# Designing a minibinder against BioD

The target is ATP-dependent dethiobiotin synthetase BioD.

Target sequence: MNNTYFITGIGTGIGKTIVSAILTEKLKADYWKPVQSGDLDISDSLFVKHLVSPDTIIHPESYRLSQPLSPHLSAKLDGINITVESIKKPQTNNHLIIEGAGGLMVPLNDNELILDLIKSLQAKVIVVSQNYLGSINHTLLTLEVLKANNISVEGIVFNGTENQESEQYITNYSKVKVLGRIPKMSVVDSENIKKAGQHITL

Starting minibinder: MPPLLDVIADLARRNRLTNGLLSRFHEARPALRENPANRRAIIRDALRGVDDPQVVEEITDAVLEALERRDQ

Predicted structure:
């Protein structure tokens, strides 16, 4: 049975792309980042492509936006109007890892958020969390928004430096399954991405 | 013209470097955008641990050239 997972994070720069690469390699899945804002020559899709097995299917983005800004603003500067309706899940006979853009409340247009895209794609959500001052609040807010919108949450992946107290609080309070924790990698390469799948249970 | 990350990956492979340096360039994106006058130094920092100065110069020049084309 093939699964579609949407990888979202509690913020920016918390390791969504690394976790997406790990999950893509672990499941032998396809990868798709529907919206890339800026850095098109060093995109998340290109990064994942170089980290995973060469026979992995990397699906083209629906939107490749010029500026490294929120999708709504970058699209406006490009003269483009993004709609959730126009973002179609690629056809595949495989597991699919979908990497989000920022967090749930990131705007795509005046009326639609990444959250609305997740609903439209009918994907199970994996939440990537990283420990920092305020991360409990950000993690619980993310989970609460997903719960309030009746979105299926597969679980949480903790990425980076361990904080047992924070991670335990989040788990106990939310009752959301912890899929694993990815320790901080000193070298992020294909070998370590493949090995890191040992830390995740799906 | 190939994307910059593909160029860097190819240069790394041809010089028998691991693809571990690609993450450093991926992480350096904001600094490279926000600090055009300091790009050479930022790129050299991303290449830390690469011992051959000719390899460092080759990759640095390729990255700078690609970034200058993008800026136009």
């Amino acid at each position: 049975m093939n699964n579609t997972y949407f990888i979202t994070g509690i913020g920016t720069g918390i390791g969504k792309t690394i976790v997406s690469a790990i999950l893509t390699e672990k499941l032998k899945a396809d990868y798709w980042k529907p919206v890339q804002s800026g850095d098109l020559d060093i995109s998340d899709s290109l990064f994942v492509k170089h980290l995973v097995s060469p026979d992995t299917i990397i699906h083209p983005e629906s939107y490749r936006l010029s500026q490294p800004l929120s999708p709504h603003l970058s699209a406006k500067l490009d003269g483009i109007n993004i709609t959730v309706e126009s973002i179609k899940k690629p056809q595949t006979n495989n597991h699919l890892i979908i990497e989000g853009a920022g967090g749930l409340m990131v705007p795509l247009n005046d009326n639609e958020l990444i959250l609305d895209l997740i609903k439209s794609l009918q994907a199970k959500v994996i939440v990537v969390s990283q420990n920092y001052l305020g991360s409990i609040n950000h993690t619980l807010l993310t989970l609460e928004v997903l719960k309030a919108n009746n979105i299926s949450v597969e679980g949480i992946v903790f990425n980076g430096t361990e904080n047992q107290e924070s991670e335990q609080y989040i788990t106990n309070y939310s009752k959301v399954k912890v899929l694993g924790r990815i320790p901080k990698m000193s070298v992020v390469d294909s070998e370590n991405i493949k090995k890191a799948g040992q830390h995740i249970t799906l | 013209m190939p994307p910059l990350l593909d160029v860097i990956a190819d240069l790394a492979r041809r010089n028998r470097l691991t693809n571990g340096l690609l993450s450093r360039f991926h992480e350096a994106r904001p600094a490279l955008r926000e600090n055009p006058a300091n790009r050479r130094a930022i790129i050299r920092d991303a290449l830390r641990g690469v011992d051959d100065p000719q390899v460092v110069e080759e990759i640095t020049d390729a990255v700078l050239e690609a970034l200058e084309r993008r800026d136009q």

All structures and binding changes here are computational predictions, not experimental observations.

## Variant 1

Binder L4 lies against target D41 and I42, A9 and L22 meet target H50, and F25 grazes target I42. What does L4→V/A9→G/L22→R/F25→K do?

Result: The modelled interface deteriorates sharply, and no reliable pose emerges. Shrinking or charging so many nonpolar residues may undermine the packing, but no single edit can be blamed.

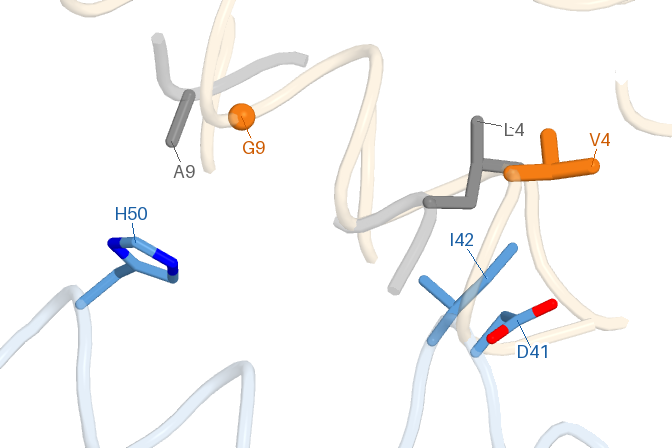
L4→V and A9→G overlaid on the earlier pose near target D41, I42 and H50, with old side chains gray, new ones orange and target residues blue. Here and below, any dashes link polar atoms that lie close in one sampled model; the text goes by what most predictions agree on, which may be fewer bonds.

## Variant 2

Binder N19 hydrogen-bonds to target H50 and S190, while R29 forms salt bridges with target D39 and D44. How does changing both, along with L4 and A9, fare in L4→V/A9→E/N19→F/R29→L?

Result: It underperforms badly in silico and cannot be placed with confidence. Losing polar partners for the target is one possible cause.

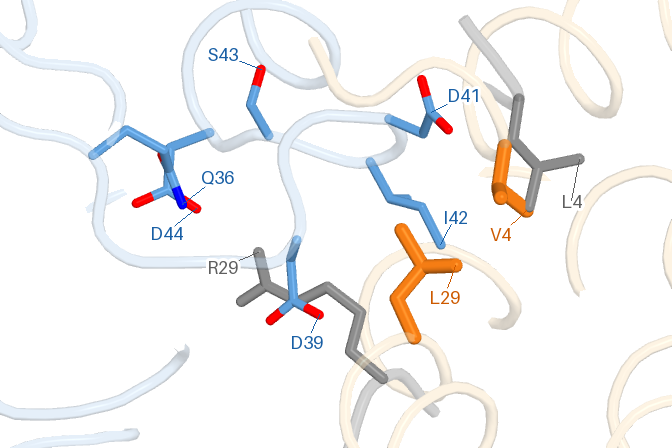
R29→L and L4→V overlaid on the earlier pose near target D39, D41, I42 and D44.

## Variant 3

Binder N19, in helix 2, bonds to target S190 and the backbone of H50. What about N19→D alone?

Result: Predicted binding is stronger, and this becomes the current lead. D19 keeps its bonds to S190, drops the H50 bond and rests against target D189. Aspartate may be a better acceptor for S190, though the like charge nearby leaves the gain partly unexplained.

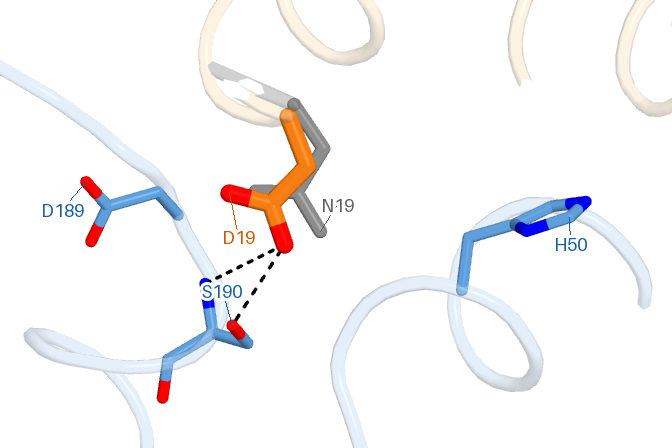
N19→D with target H50, D189 and S190.

## Variant 4

Binder G20 skims target V187, V188 and D189. What follows from G20→I?

Result: Predicted affinity falls steeply. I20 packs against V187, and binder D19 no longer has the charge of D189 close by. A bulky, branched side chain probably pushes helix 2 off this target loop.

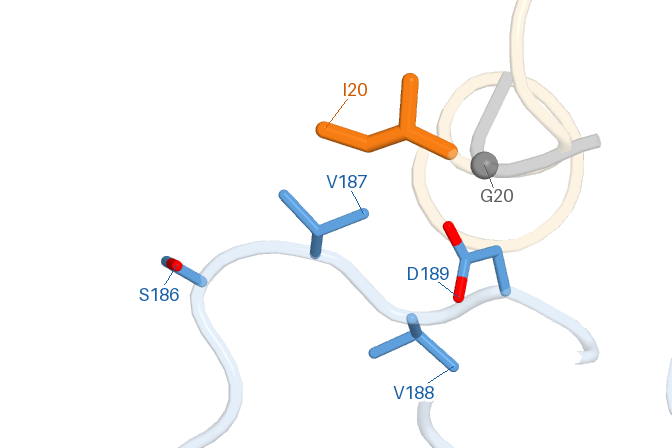
G20→I beside target V187, V188 and D189.

## Variant 5

Binder H26 hydrogen-bonds to target D44 and leans on F47. How does H26→R compare?

Result: The edit is computed to be highly unfavorable. R26 touches target I42 and F47 and pairs with D44, while binder R29 loses its own D44 salt bridge. Binder R70 settles against target D41. The site may suit a ring better than a second, competing arginine.

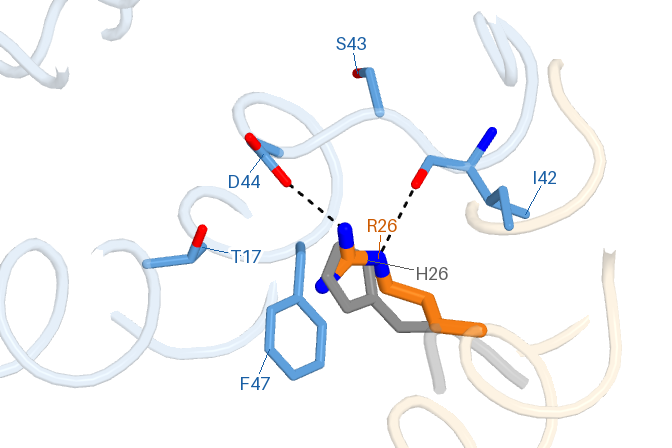
H26→R among target T17, I42, D44 and F47.

## Variant 6

Binder L4 contacts target D41 and I42, A9 and L22 contact H50, and R29 reaches D39 and D44. What happens with L4→F/A9→V/L22→W/R29→K?

Result: Predicted binding is much weaker, with no trustworthy pose. The larger side chains may crowd the interface, but their effect cannot be separated from that of the lysine.

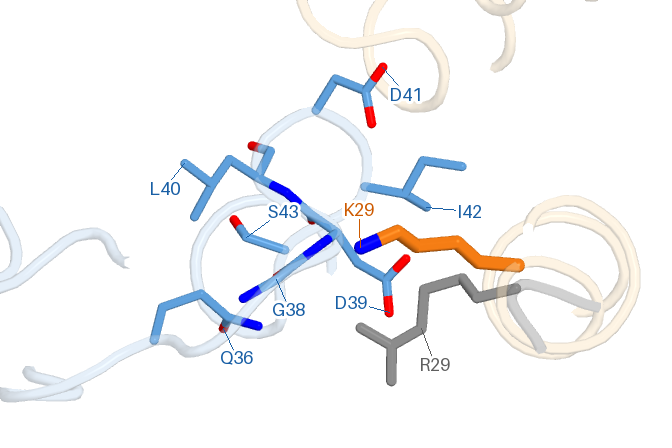
R29→K overlaid on the earlier pose near target D39, D41 and I42.

## Variant 7

Binder R70, in helix 4, brushes target D39 and D41. What is the effect of R70→V?

Result: Predicted affinity falls. V70 retains only a faint contact with D41. Even a peripheral positive charge seems useful beside this acidic loop.

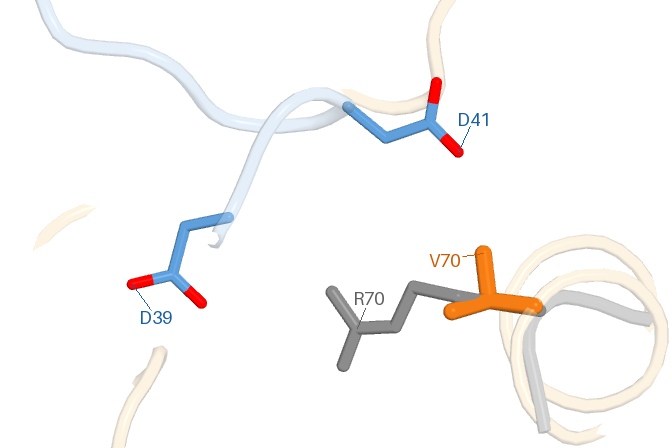
R70→V near target D39 and D41.

## Variant 8

Binder D19 bonds to target S190, and R70 borders target D39 and D41. How does D19→F/R70→M perform?

Result: It falls far short of the current lead in silico. Neither new residue holds a lasting contact, and binder L5 leaves target H50, although binder R69 pairs with D41. Both lost polar groups plausibly matter.

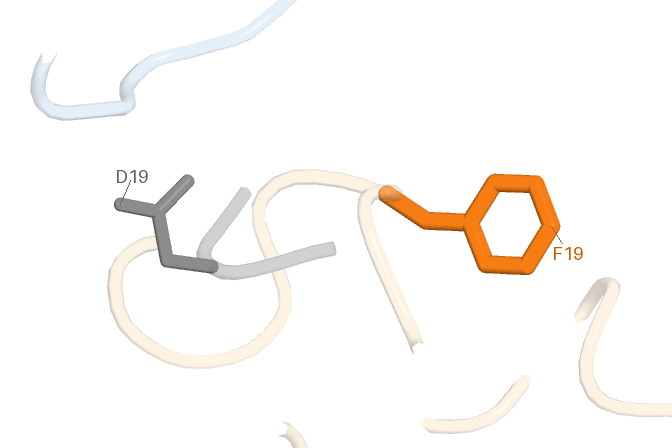
D19→F with the old binder overlaid on the new pose and no target residue near enough to draw.

## Variant 9

In binder helix 1, L5 nestles among target I42, L46, F47 and H50, and A9 touches H50. What comes of L5→K/A9→S?

Result: The modelled interface deteriorates severely, leaving the pose uncertain. A charge in this largely nonpolar patch is a likely cause, though the serine may contribute.

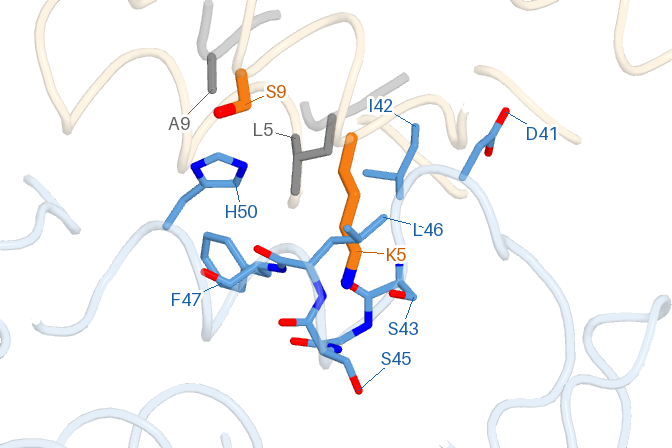
L5→K and A9→S overlaid on the earlier pose near target I42, L46, F47 and H50.

## Variant 10

Binder L4 sits against target D41 and I42 and shares a backbone hydrogen bond with D41. What does L4→N do?

Result: Predicted binding weakens greatly, and no dependable pose is found. Asparagine has the same backbone groups, so leucine's nonpolar packing probably holds this segment in place.

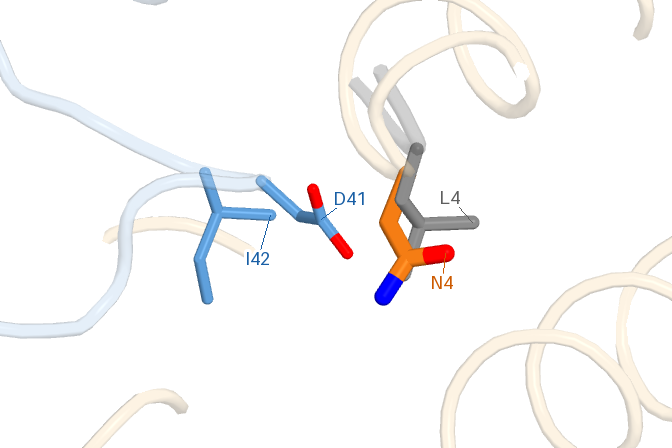
L4→N beside target D41 and I42.

## Variant 11

Binder R29 pairs with target D39 and D44 and bonds to the I42 backbone. How does R29→K fare by itself?

Result: This is computed to be strongly unfavorable. K29 keeps its packing and the D44 salt bridge, but loses the D39 bridge and the backbone bond. Binder H26 now touches I42. Lysine's single amino group apparently cannot span these partners, and nothing replaces the hold on D39.

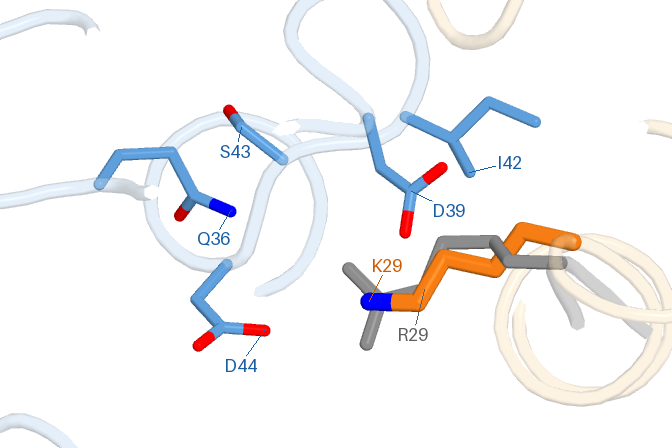
R29→K with target D39, I42 and D44.

## Variant 12

Binder H26 contacts target D44 and F47, whereas E58 has no regular target partner. What about H26→Y/E58→R?

Result: The modelled interface improves, making this the current lead. Y26 hydrogen-bonds to target T17 and D44 and packs against I42, D44 and F47. Binder L4 adds a backbone bond to D41. Tyrosine's ring and hydroxyl seem to suit this mixed surface, but R58, though out of contact, could help through overall charge.

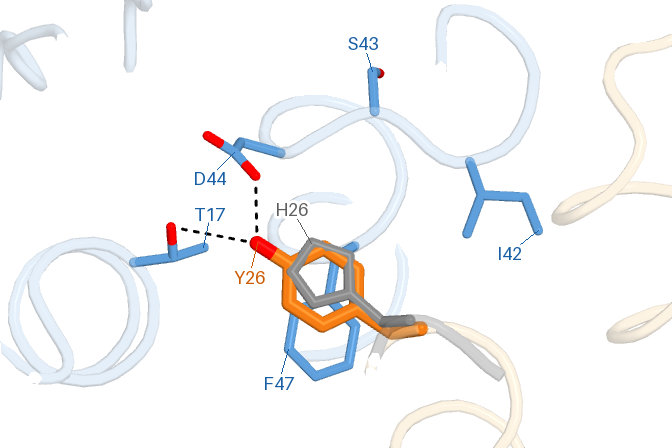
H26→Y among target T17, I42, D44 and F47.

## Variant 13

Binder G20 lightly touches target V187, V188 and D189. How does G20→S compare?

Result: Predicted affinity is essentially unchanged, so the edit is not kept. S20 makes the same light contacts, suggesting room for a small side chain.

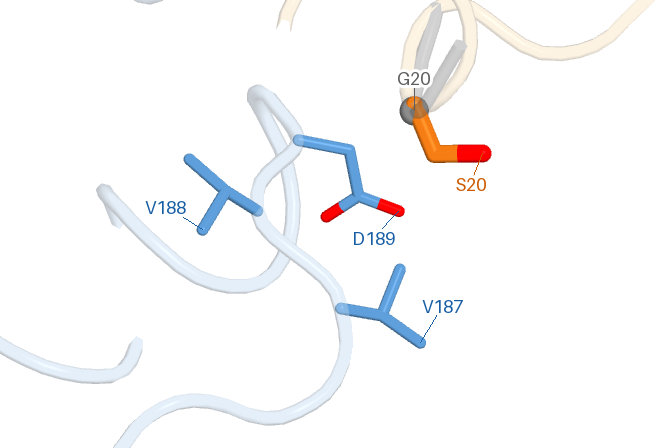
G20→S beside target V187, V188 and D189.

## Variant 14

Binder R16, T18 and P30 make no persistent target contact, and G20 skirts target V187 through D189. What follows from R16→G/T18→S/G20→S/P30→K?

Result: The variant outperforms the current lead in silico and replaces it. S18 grazes target D189, S20 stays in light contact, and G16 and K30 have no steady partners. Binder R29 loses its bonds to target D44 and the I42 backbone. These contacts do not explain the gain; removing a proline from helix 2 might help.

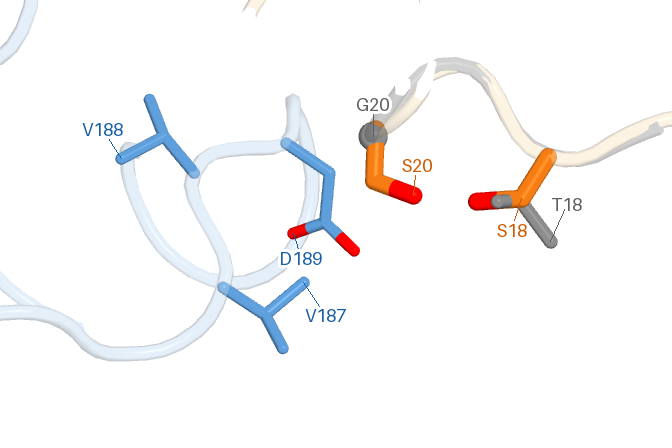
G20→S and T18→S near target V187, V188 and D189.

## Variant 15

Binder R29 now rests on target D39 and I42, with a salt bridge to D39. What does R29→N do?

Result: Predicted binding holds about level, and the current lead stays. N29 hydrogen-bonds to D39 and touches I42, while binder R70 leaves target D41 to pair with D39. That renewed hold on D39 may supply what the lysine variant lacked, though the backgrounds differ.

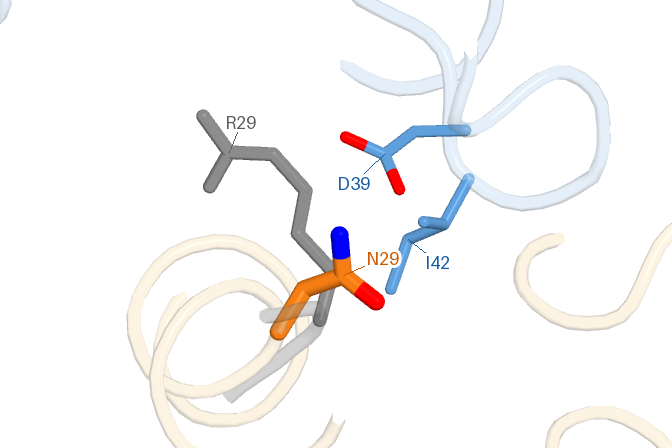
R29→N with target D39 and I42.

## Variant 16

Binder L5 fits against target I42, L46, F47 and H50, with A9 also on H50. How does L5→R/A9→S perform?

Result: Predicted affinity drops sharply. R5 keeps I42, L46 and its backbone bond to target D41 but loses F47 and H50, which S9 only grazes. Binder D6 loses target K49 and H50, and new contacts from binder D19, L22 and R29 do not compensate. Charge at position 5 again looks disruptive, although it is tested only alongside A9→S.

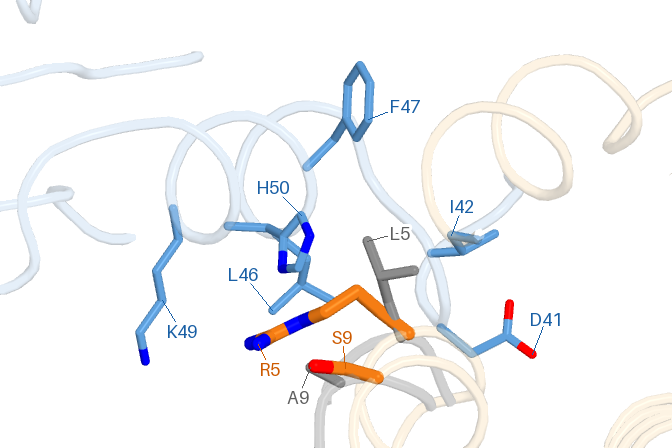
L5→R and A9→S near target I42, L46, F47, K49 and H50.

## Variant 17

Binder D6 pairs with target K49 and bonds to H50, while R33 pairs with target D39 and touches P68. What happens with D6→L/R33→F?

Result: The modelled interface deteriorates markedly. L6 packs against target L46 and H50, F33 against D41 and I42, and binder K30 picks up D39. The new packing apparently cannot repay the lost salt bridges, but the edits' separate shares are unknown.

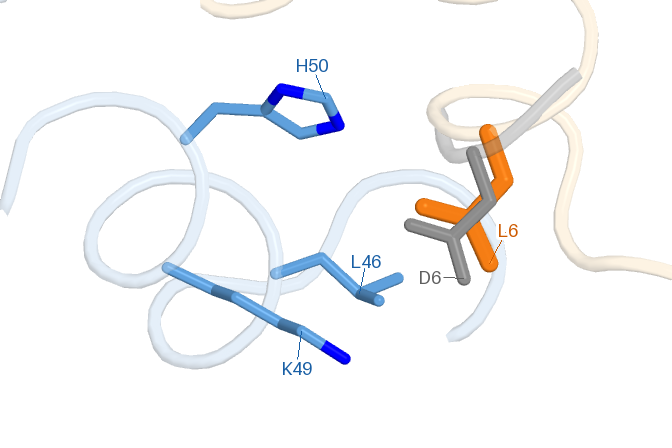
D6→L beside target L46, K49 and H50.

## What the predictions favor

The best design is variant 14, carrying R16→G/T18→S/N19→D/G20→S/H26→Y/P30→K/E58→R. Its modelled interface is confident and greatly improved over the start.

Final sequence: MPPLLDVIADLARRNGLSDSLLSRFYEARKALRENPANRRAIIRDALRGVDDPQVVERITDAVLEALERRDQ

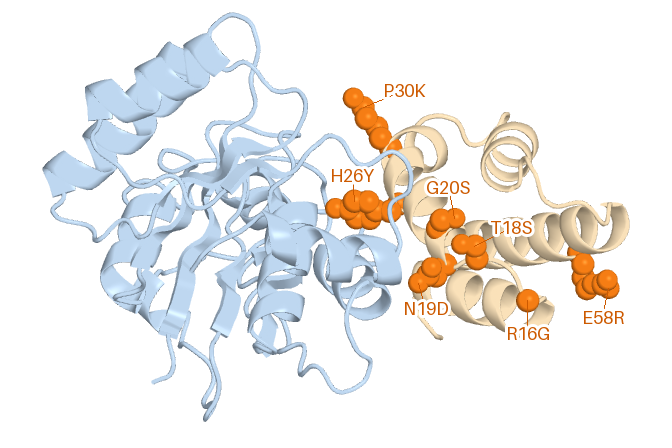
The final complex, with the target pale blue, the binder pale orange and side chains changed from the start as orange spheres.

The predictions favor a nonpolar anchor at the start of binder helix 1. L4 and L5 cover the target patch of I42, L46, F47 and H50 while their backbones bond to D41. Beside them, binder D6 complements target K49, and A9 and L22 pack on H50.

Along binder helix 2, they favor aspartate at 19 for target S190, glycine or serine at 20, and tyrosine at 26, seen only together with E58→R. Binder S23 meets target F47 and V188. The acidic target loop around D39 and D41 suits arginines at binder positions 29, 33 and 70, with asparagine tolerated at 29 in the final background.

The models argue against polar or charged replacements for the anchoring leucines, bulk at 20, arginine at 26, lysine at 29, and trading charged contacts for nonpolar ones.